The target is antibiotic biosynthesis monooxygenase from an Acidimicrobiaceae bacterium.

Target sequence: MITVIARWVADEGKDGELESLLGQLAVASRSEKGCIAYQPLRHKEEKNVFAICEQYVDEDAFEDHKNSSHFQELVIARALPLLAERQVDVFSNI

Starting nanobody, numbered sequentially: QVQLQESGGGLVQAGGSLRLSCAASGTLLDSDYIGWYRQAPGKQREWVAGIIGVDTTYYADFVKGRFTISRDNAKNTVFLQMNSLKPEDTAVYYCNRYSFSGNSADTPWGKGTQVTVSS

All structures and effects on binding are computed from predicted models of the interface, not measured.

## Variant 1: N96E, A105F

In the binder's CDR3, Asn96 hydrogen-bonds to target Arg86 and Ala105 rests against target Gln87. Together, N96E and A105F are predicted to diminish binding sharply, so the starting design stays. The variant has no reliably modelled pose, which leaves the cause open.

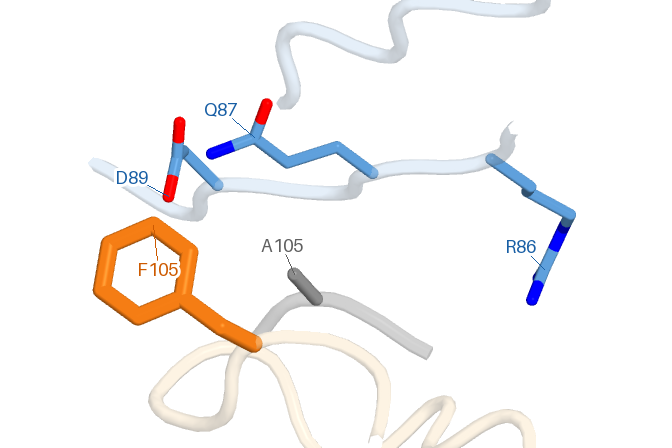
A105F near target Arg86, Gln87 and Asp89, with the old side chain gray, the new one orange and target residues blue. Throughout, dashed lines are the polar contacts of just the one model drawn; the description keeps to bonds found in a majority of the models.

## Variant 2: N103L, A105H

N103L replaces a CDR3 asparagine bonded to the backbone of target Val90, and A105H the alanine on target Gln87. Predicted binding is essentially unchanged, and neither is kept. Both new residues only graze the target, suggesting that the old contacts are dispensable or offset by shifts elsewhere.

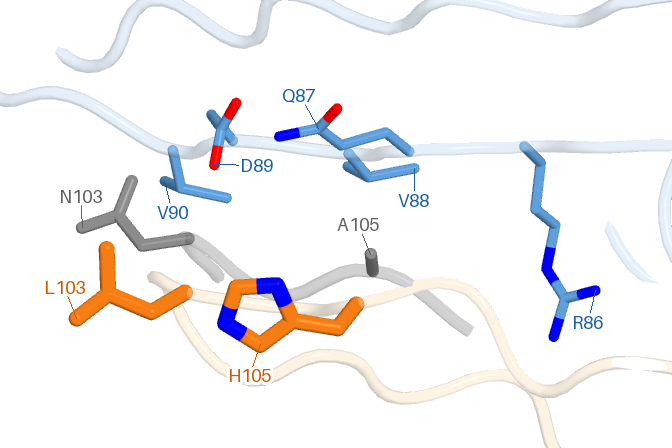
N103L and A105H beside target Arg86 through Val90.

## Variant 3: I52K

Binder Ile52, in CDR2, has no stable contact with the target. I52K is predicted to boost binding and is carried forward. The lysine forms a salt bridge with target Glu63 and a hydrogen bond with target Asn67, so its length and charge probably recruit a polar helical surface that isoleucine cannot use.

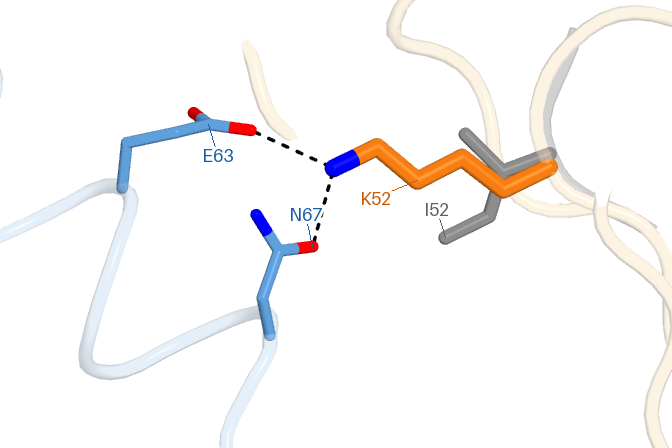
I52K with target Glu63 and Asn67.

## Variant 4: Y98N, G102N

Binder Tyr98 lies against target Leu80 and Arg86, while binder Gly102 skims target Val88 and Val90. With Y98N and G102N, predicted binding is weaker than for the best design so far. Asn102 meets Val90, but Asn98 retains only Leu80, and binder Tyr37 loses a hydrogen bond. Removing the aromatic ring may cost more than the new contacts repay.

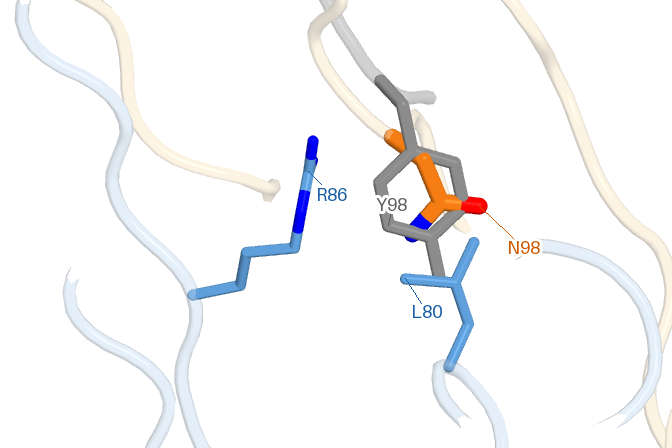
Y98N with target Leu80 and Arg86.

## Variant 5: Y58R

Y58R replaces the CDR2 tyrosine resting on target Gln72. The variant is predicted to bind far more weakly and is dropped. No dependable pose emerges, but a flat, neutral ring may suit this site better than a flexible, charged chain.

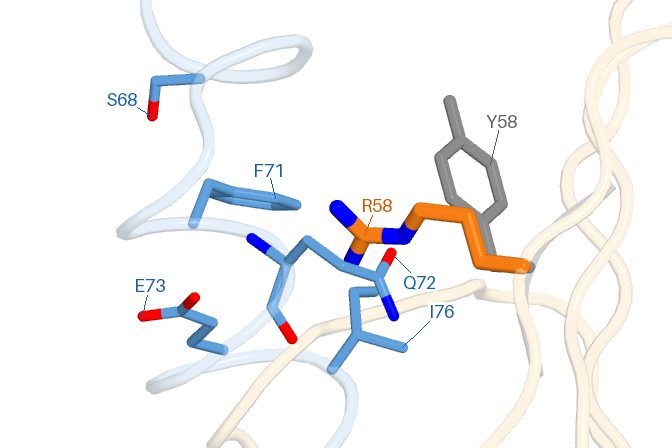
Y58R overlaid on the earlier pose, near target Phe71, Gln72 and Glu73.

## Variant 6: F100V

Binder Phe100, in CDR3, contacts target Lys66 and Phe71, and its backbone hydrogen-bonds to that lysine. F100V is predicted to diminish binding greatly and is discarded. The pose is too uncertain to interpret, although a short, branched valine might give up packing with nothing in return.

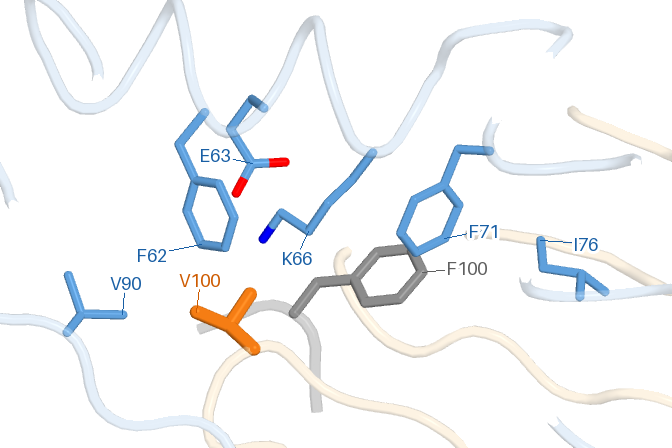
F100V among target Phe62, Lys66 and Phe71.

## Variant 7: K52D, Y98S, G102L, D106W

K52D and D106W replace the salt-bridge partners of target Glu63 and Arg86, Y98S removes the ring on target Leu80, and G102L adds bulk near target Val88. Predicted binding is much weaker, and none is kept. Without a credible pose the causes cannot be separated, though repulsion between binder Asp52 and Glu63 is plausible.

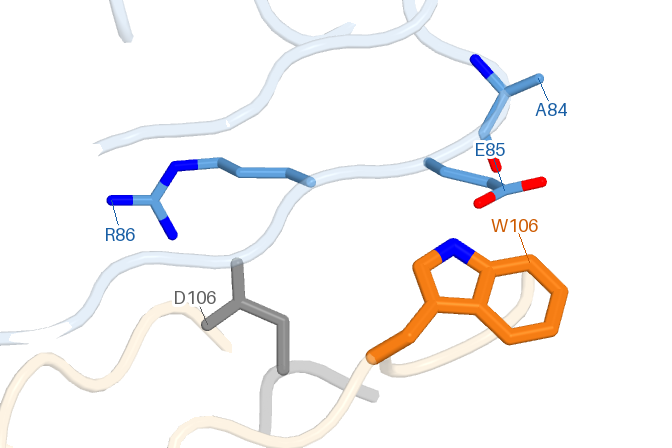
D106W overlaid on the earlier pose, beside target Ala84, Glu85 and Arg86.

## Variant 8: F100L, S101D

F100L changes the ring on target Lys66 and Phe71, and S101D a serine that brushes Lys66. This pair is predicted to bind far more weakly than the best design so far. Binder Leu100 keeps the same partners and Asp101 has no lasting contact, so the contacts do not explain a loss this large.

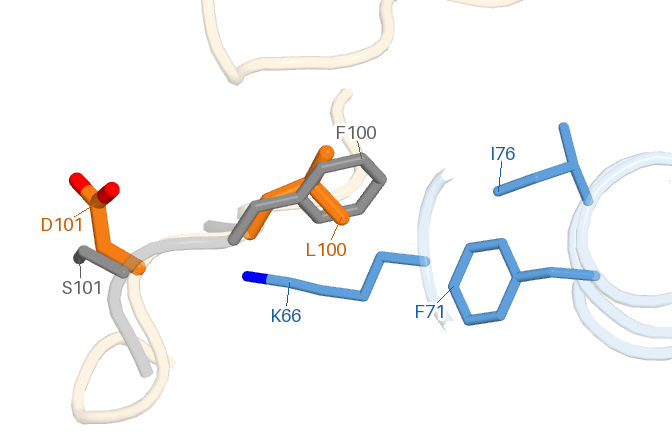
F100L and S101D with target Lys66, Phe71 and Ile76.

## Variant 9: Y33W, Y98F

Binder Tyr33, in CDR1, touches target Ile76, and binder Tyr98 touches target Leu80 and Arg86. Y33W with Y98F is predicted to boost binding, and both are retained. Trp33 adds target Phe71 and Gln72, while Phe98 adds target Trp8, Phe71, Val75 and Ile76. A broader ring and the loss of a hydroxyl likely let the pair cover this hydrophobic patch more fully.

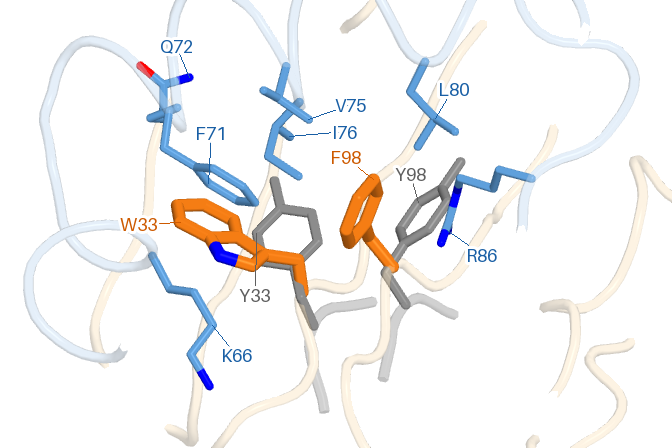
Y33W and Y98F against target Phe71, Val75, Ile76 and Leu80.

## Variant 10: Y58F, F100D

Y58F trims the ring on target Gln72, and F100D replaces one that now contacts target Phe62, Lys66, Phe71 and Val88. Predicted binding is stronger, making this the best design so far. Binder Phe58 stays on Gln72, while Asp100 keeps Phe62 and forms a salt bridge with Lys66. That pairing may outweigh the lost packing and the nearby negative charge of target Glu63.

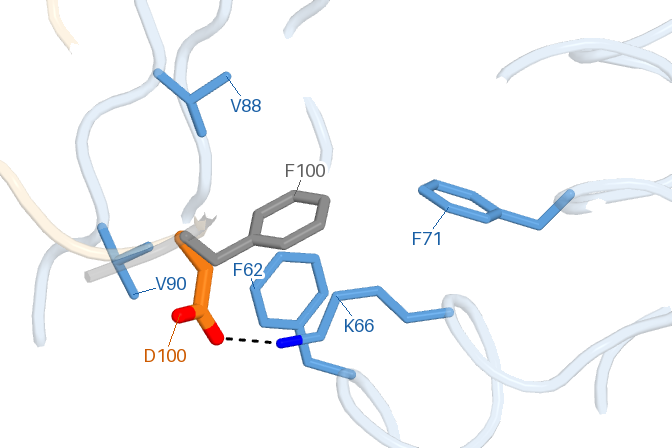
F100D with target Phe62, Lys66 and Phe71.

## Variant 11: W33Y, F98Y, D100L, D106S

W33Y and F98Y restore tyrosines at the hydrophobic patch, D100L replaces the partner of target Lys66, and D106S alters a residue backbone-bonded to target Arg86. The combination is predicted to diminish binding and is set aside. Binder Ser106 gains contact with Arg86, but Tyr33 reaches only target Ile76, and the salt bridges to target Lys66 and Glu63 disappear. These losses probably dominate.

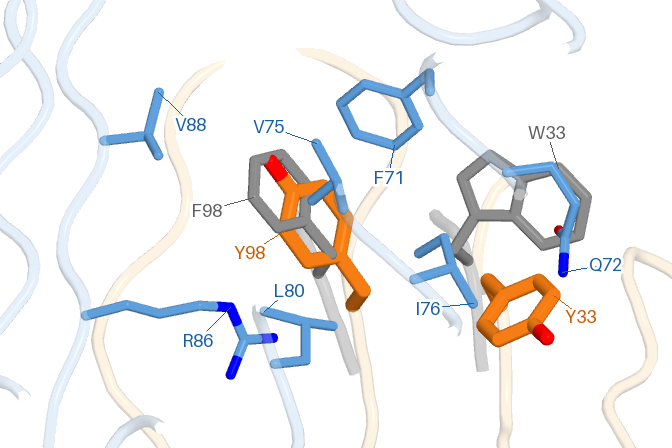
W33Y and F98Y near target Phe71, Gln72, Val75 and Ile76.

## Variant 12: W33L, D106Y

Binder Trp33 covers target Phe71, Gln72 and Ile76 and bonds to the backbone of target Lys66; binder Asp106 pairs backbones with target Arg86. After W33L and D106Y, predicted binding is far weaker, and both are rejected. Leu33 keeps only Ile76, and Tyr106 trades its bond for contact with target Glu85. Either loss could contribute.

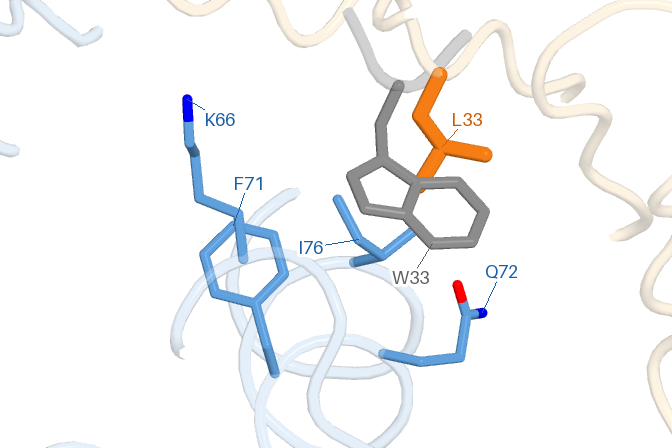
W33L with target Lys66, Phe71, Gln72 and Ile76.

## Variant 13: T56R, G102N, D106T, T107S

T56R, G102N and T107S replace residues that merely graze the target around Gln72, Val88 and Arg86, respectively, while D106T changes the backbone partner of Arg86. The variant is predicted to bind more tightly, and all four carry forward.

Binder Arg56 hydrogen-bonds to the side chain and backbone of target Asn67, and binder Asn102 to the backbones of target Arg86 and Val88. Binder Thr106 preserves the existing bond, and Ser107 stays peripheral. The new polar contacts are the likely source of the gain, although no substitution is isolated.

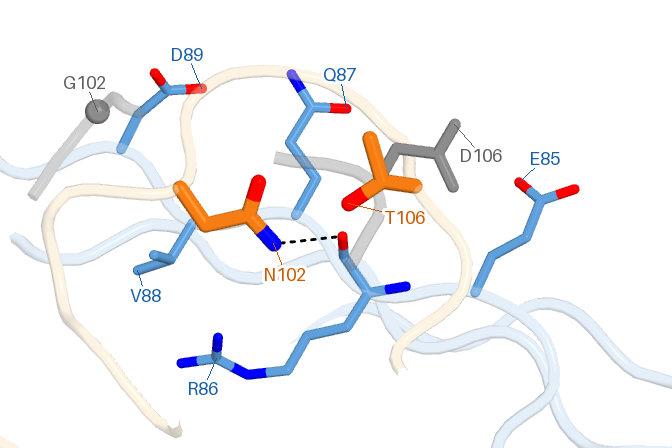
D106T and G102N along target Glu85 through Asp89.

## Variant 14: K52S, R56H, F98Q, A105K

K52S and R56H replace the residues gripping target Glu63 and Asn67, F98Q the ring in the hydrophobic patch, and A105K the alanine on target Gln87. They are predicted to diminish binding severely and are not adopted. Binder Ser52 and His56 disengage, Lys105 makes only glancing contact, and Gln98 holds just target Phe71 and Ile76. Polar and hydrophobic losses probably add up.

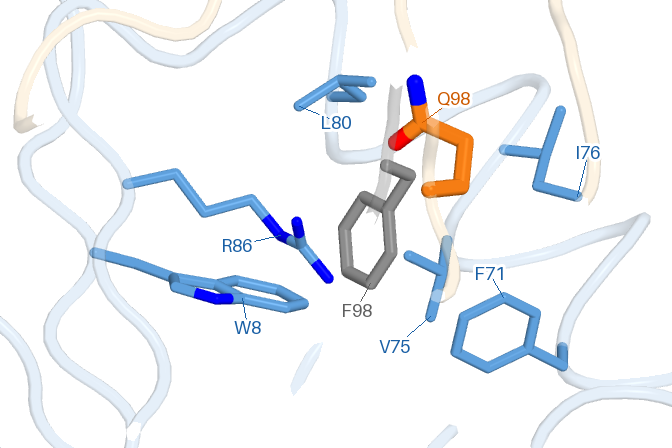
F98Q among target Trp8, Phe71, Ile76 and Leu80.

## Variant 15: F58Y

F58Y returns a hydroxyl to the ring on target Gln72. Predicted binding is about the same, and binder Phe58 stays. Tyrosine makes the same contact, so the hydroxyl seems unimportant, which points to F100D as the likelier source of the gain in variant 10.

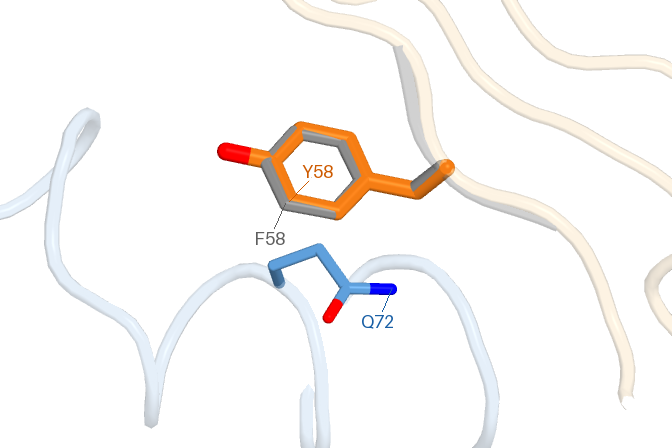
F58Y beside target Gln72.

## Variant 16: F58L, N102K

Binder Phe58 sits on target Gln72, and binder Asn102 bonds to target Arg86 and Val88. With F58L and N102K, the nanobody is predicted to bind more weakly, so neither is kept. Leu58 still meets Gln72, but Lys102 only brushes target Asp89, and binder Arg56 and Asn103 also lose bonds. The thinner hydrogen-bond network may be responsible.

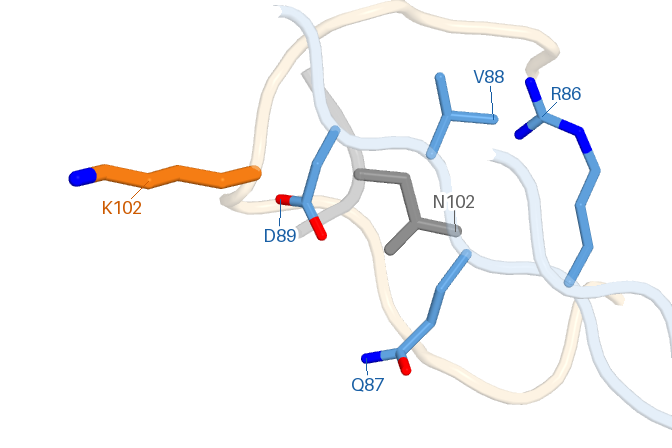
N102K beside target Arg86 through Asp89.

## Variant 17: W33Y, N102P, A105W, T106Y

W33Y shrinks the ring on target Phe71, Gln72 and Ile76, while N102P, A105W and T106Y alter residues lining target Arg86 to Val88. Predicted binding is much weaker than for the best design so far. Binder Tyr33 keeps only Ile76, and Trp105 and Tyr106 shift to target Asp89 and Glu85. Binder Pro102, lacking a backbone amide hydrogen, loses contact. Disrupted pairing with the target strand is a plausible contributor.

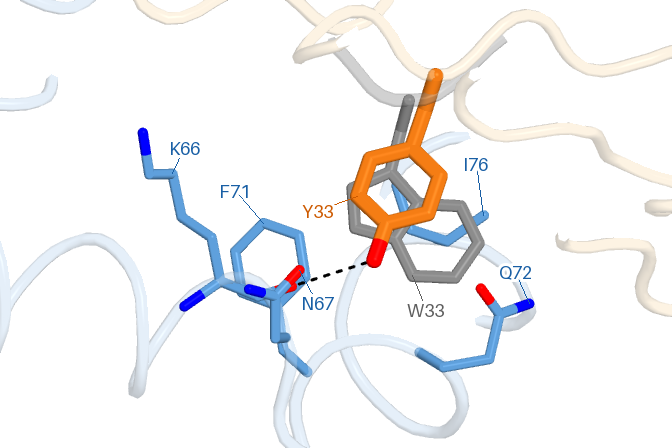
W33Y with target Lys66, Phe71, Gln72 and Ile76.

## Variant 18: W33F, N96L, N103Q, A105N

W33F changes the same tryptophan, N96L a residue now on target Leu80, and N103Q and A105N the partners of target Gln87. The set is predicted to diminish binding and is dropped. Binder Phe33 holds only target Ile76, the other three make marginal contact, and binder Arg56 loosens its hold on target Asn67. The cost may be spread across these sites.

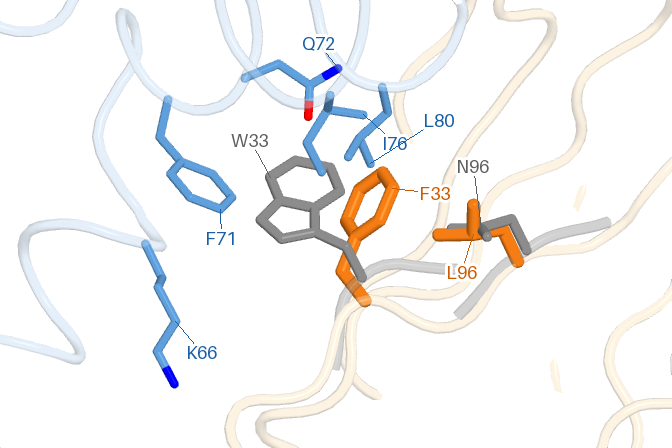
W33F and N96L near target Phe71, Ile76 and Leu80.

## Variant 19: S31Y, K52H, F58N, T106K

S31Y changes a CDR1 serine skimming target Glu63 and Lys66, while K52H, F58N and T106K replace partners of target Glu63, Gln72 and Arg86, respectively. The variant is predicted to bind far more weakly and is discarded. Binder Asn58 gains a hydrogen bond to Gln72 and Lys106 gains packing, but Tyr31 finds no stable partner and His52 loses the salt bridge. That loss, perhaps with the missing ring at binder position 58, may outweigh the additions.

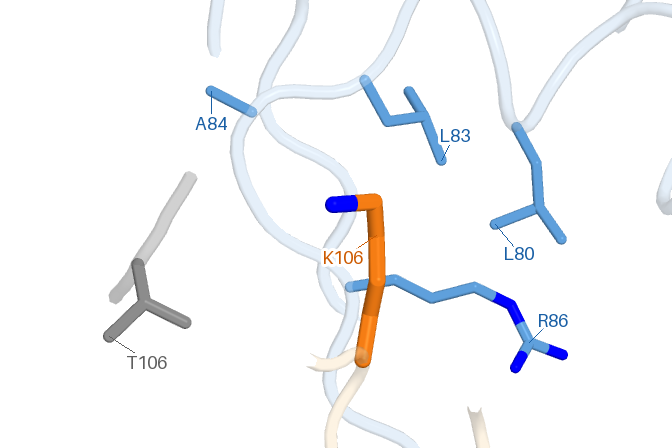
T106K near target Leu80, Leu83 and Arg86, with the old binder overlaid on the new pose.

## The resulting design

Variant 13 is the best overall, carrying Y33W, I52K, T56R, Y58F, Y98F, F100D, G102N, D106T and T107S. Its interface is modelled with confidence, and its predicted binding is far stronger than that of the starting nanobody.

Final sequence: QVQLQESGGGLVQAGGSLRLSCAASGTLLDSDWIGWYRQAPGKQREWVAGIKGVDRTFYADFVKGRFTISRDNAKNTVFLQMNSLKPEDTAVYYCNRFSDSNNSATSPWGKGTQVTVSS

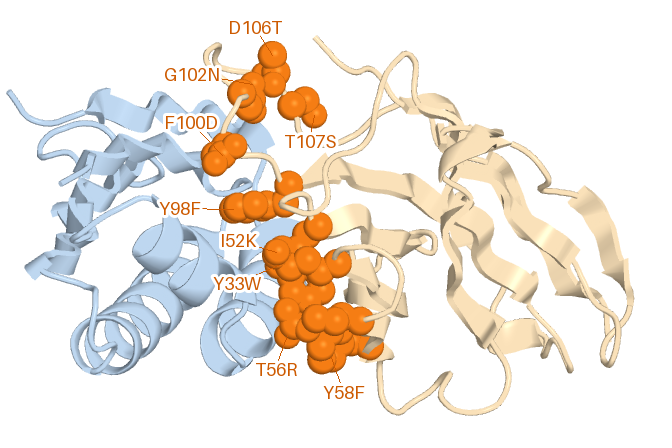
The final complex, with the target pale blue, the binder pale orange and substituted side chains as orange spheres.

The predictions favor a binder that covers the target's hydrophobic patch around Phe71, Val75, Ile76 and Leu80 with aromatic rings: tryptophan at position 33 and phenylalanine at 98. The binder's unvaried framework residues Tyr37, Arg45, Trp47 and Trp109 extend this surface, and either phenylalanine or tyrosine at 58 suits target Gln72.

Around that core, they favor complementary polar side chains, with binder Lys52 facing target Glu63, binder Asp100 facing target Lys66 and binder Arg56 facing target Asn67. Binder Asn102 and Thr106 hold CDR3 to the backbone of the target strand at Arg86 and Val88.

The clearest choices to avoid are arginine at binder position 58 and valine at 100, each predicted to weaken binding greatly on its own. On the less direct evidence of combined substitutions, the predictions also disfavor smaller residues at 33, nonaromatic polar ones at 98, loss of the positive charge at 52, proline or lysine at 102, and bulky aromatics at 105 or 106.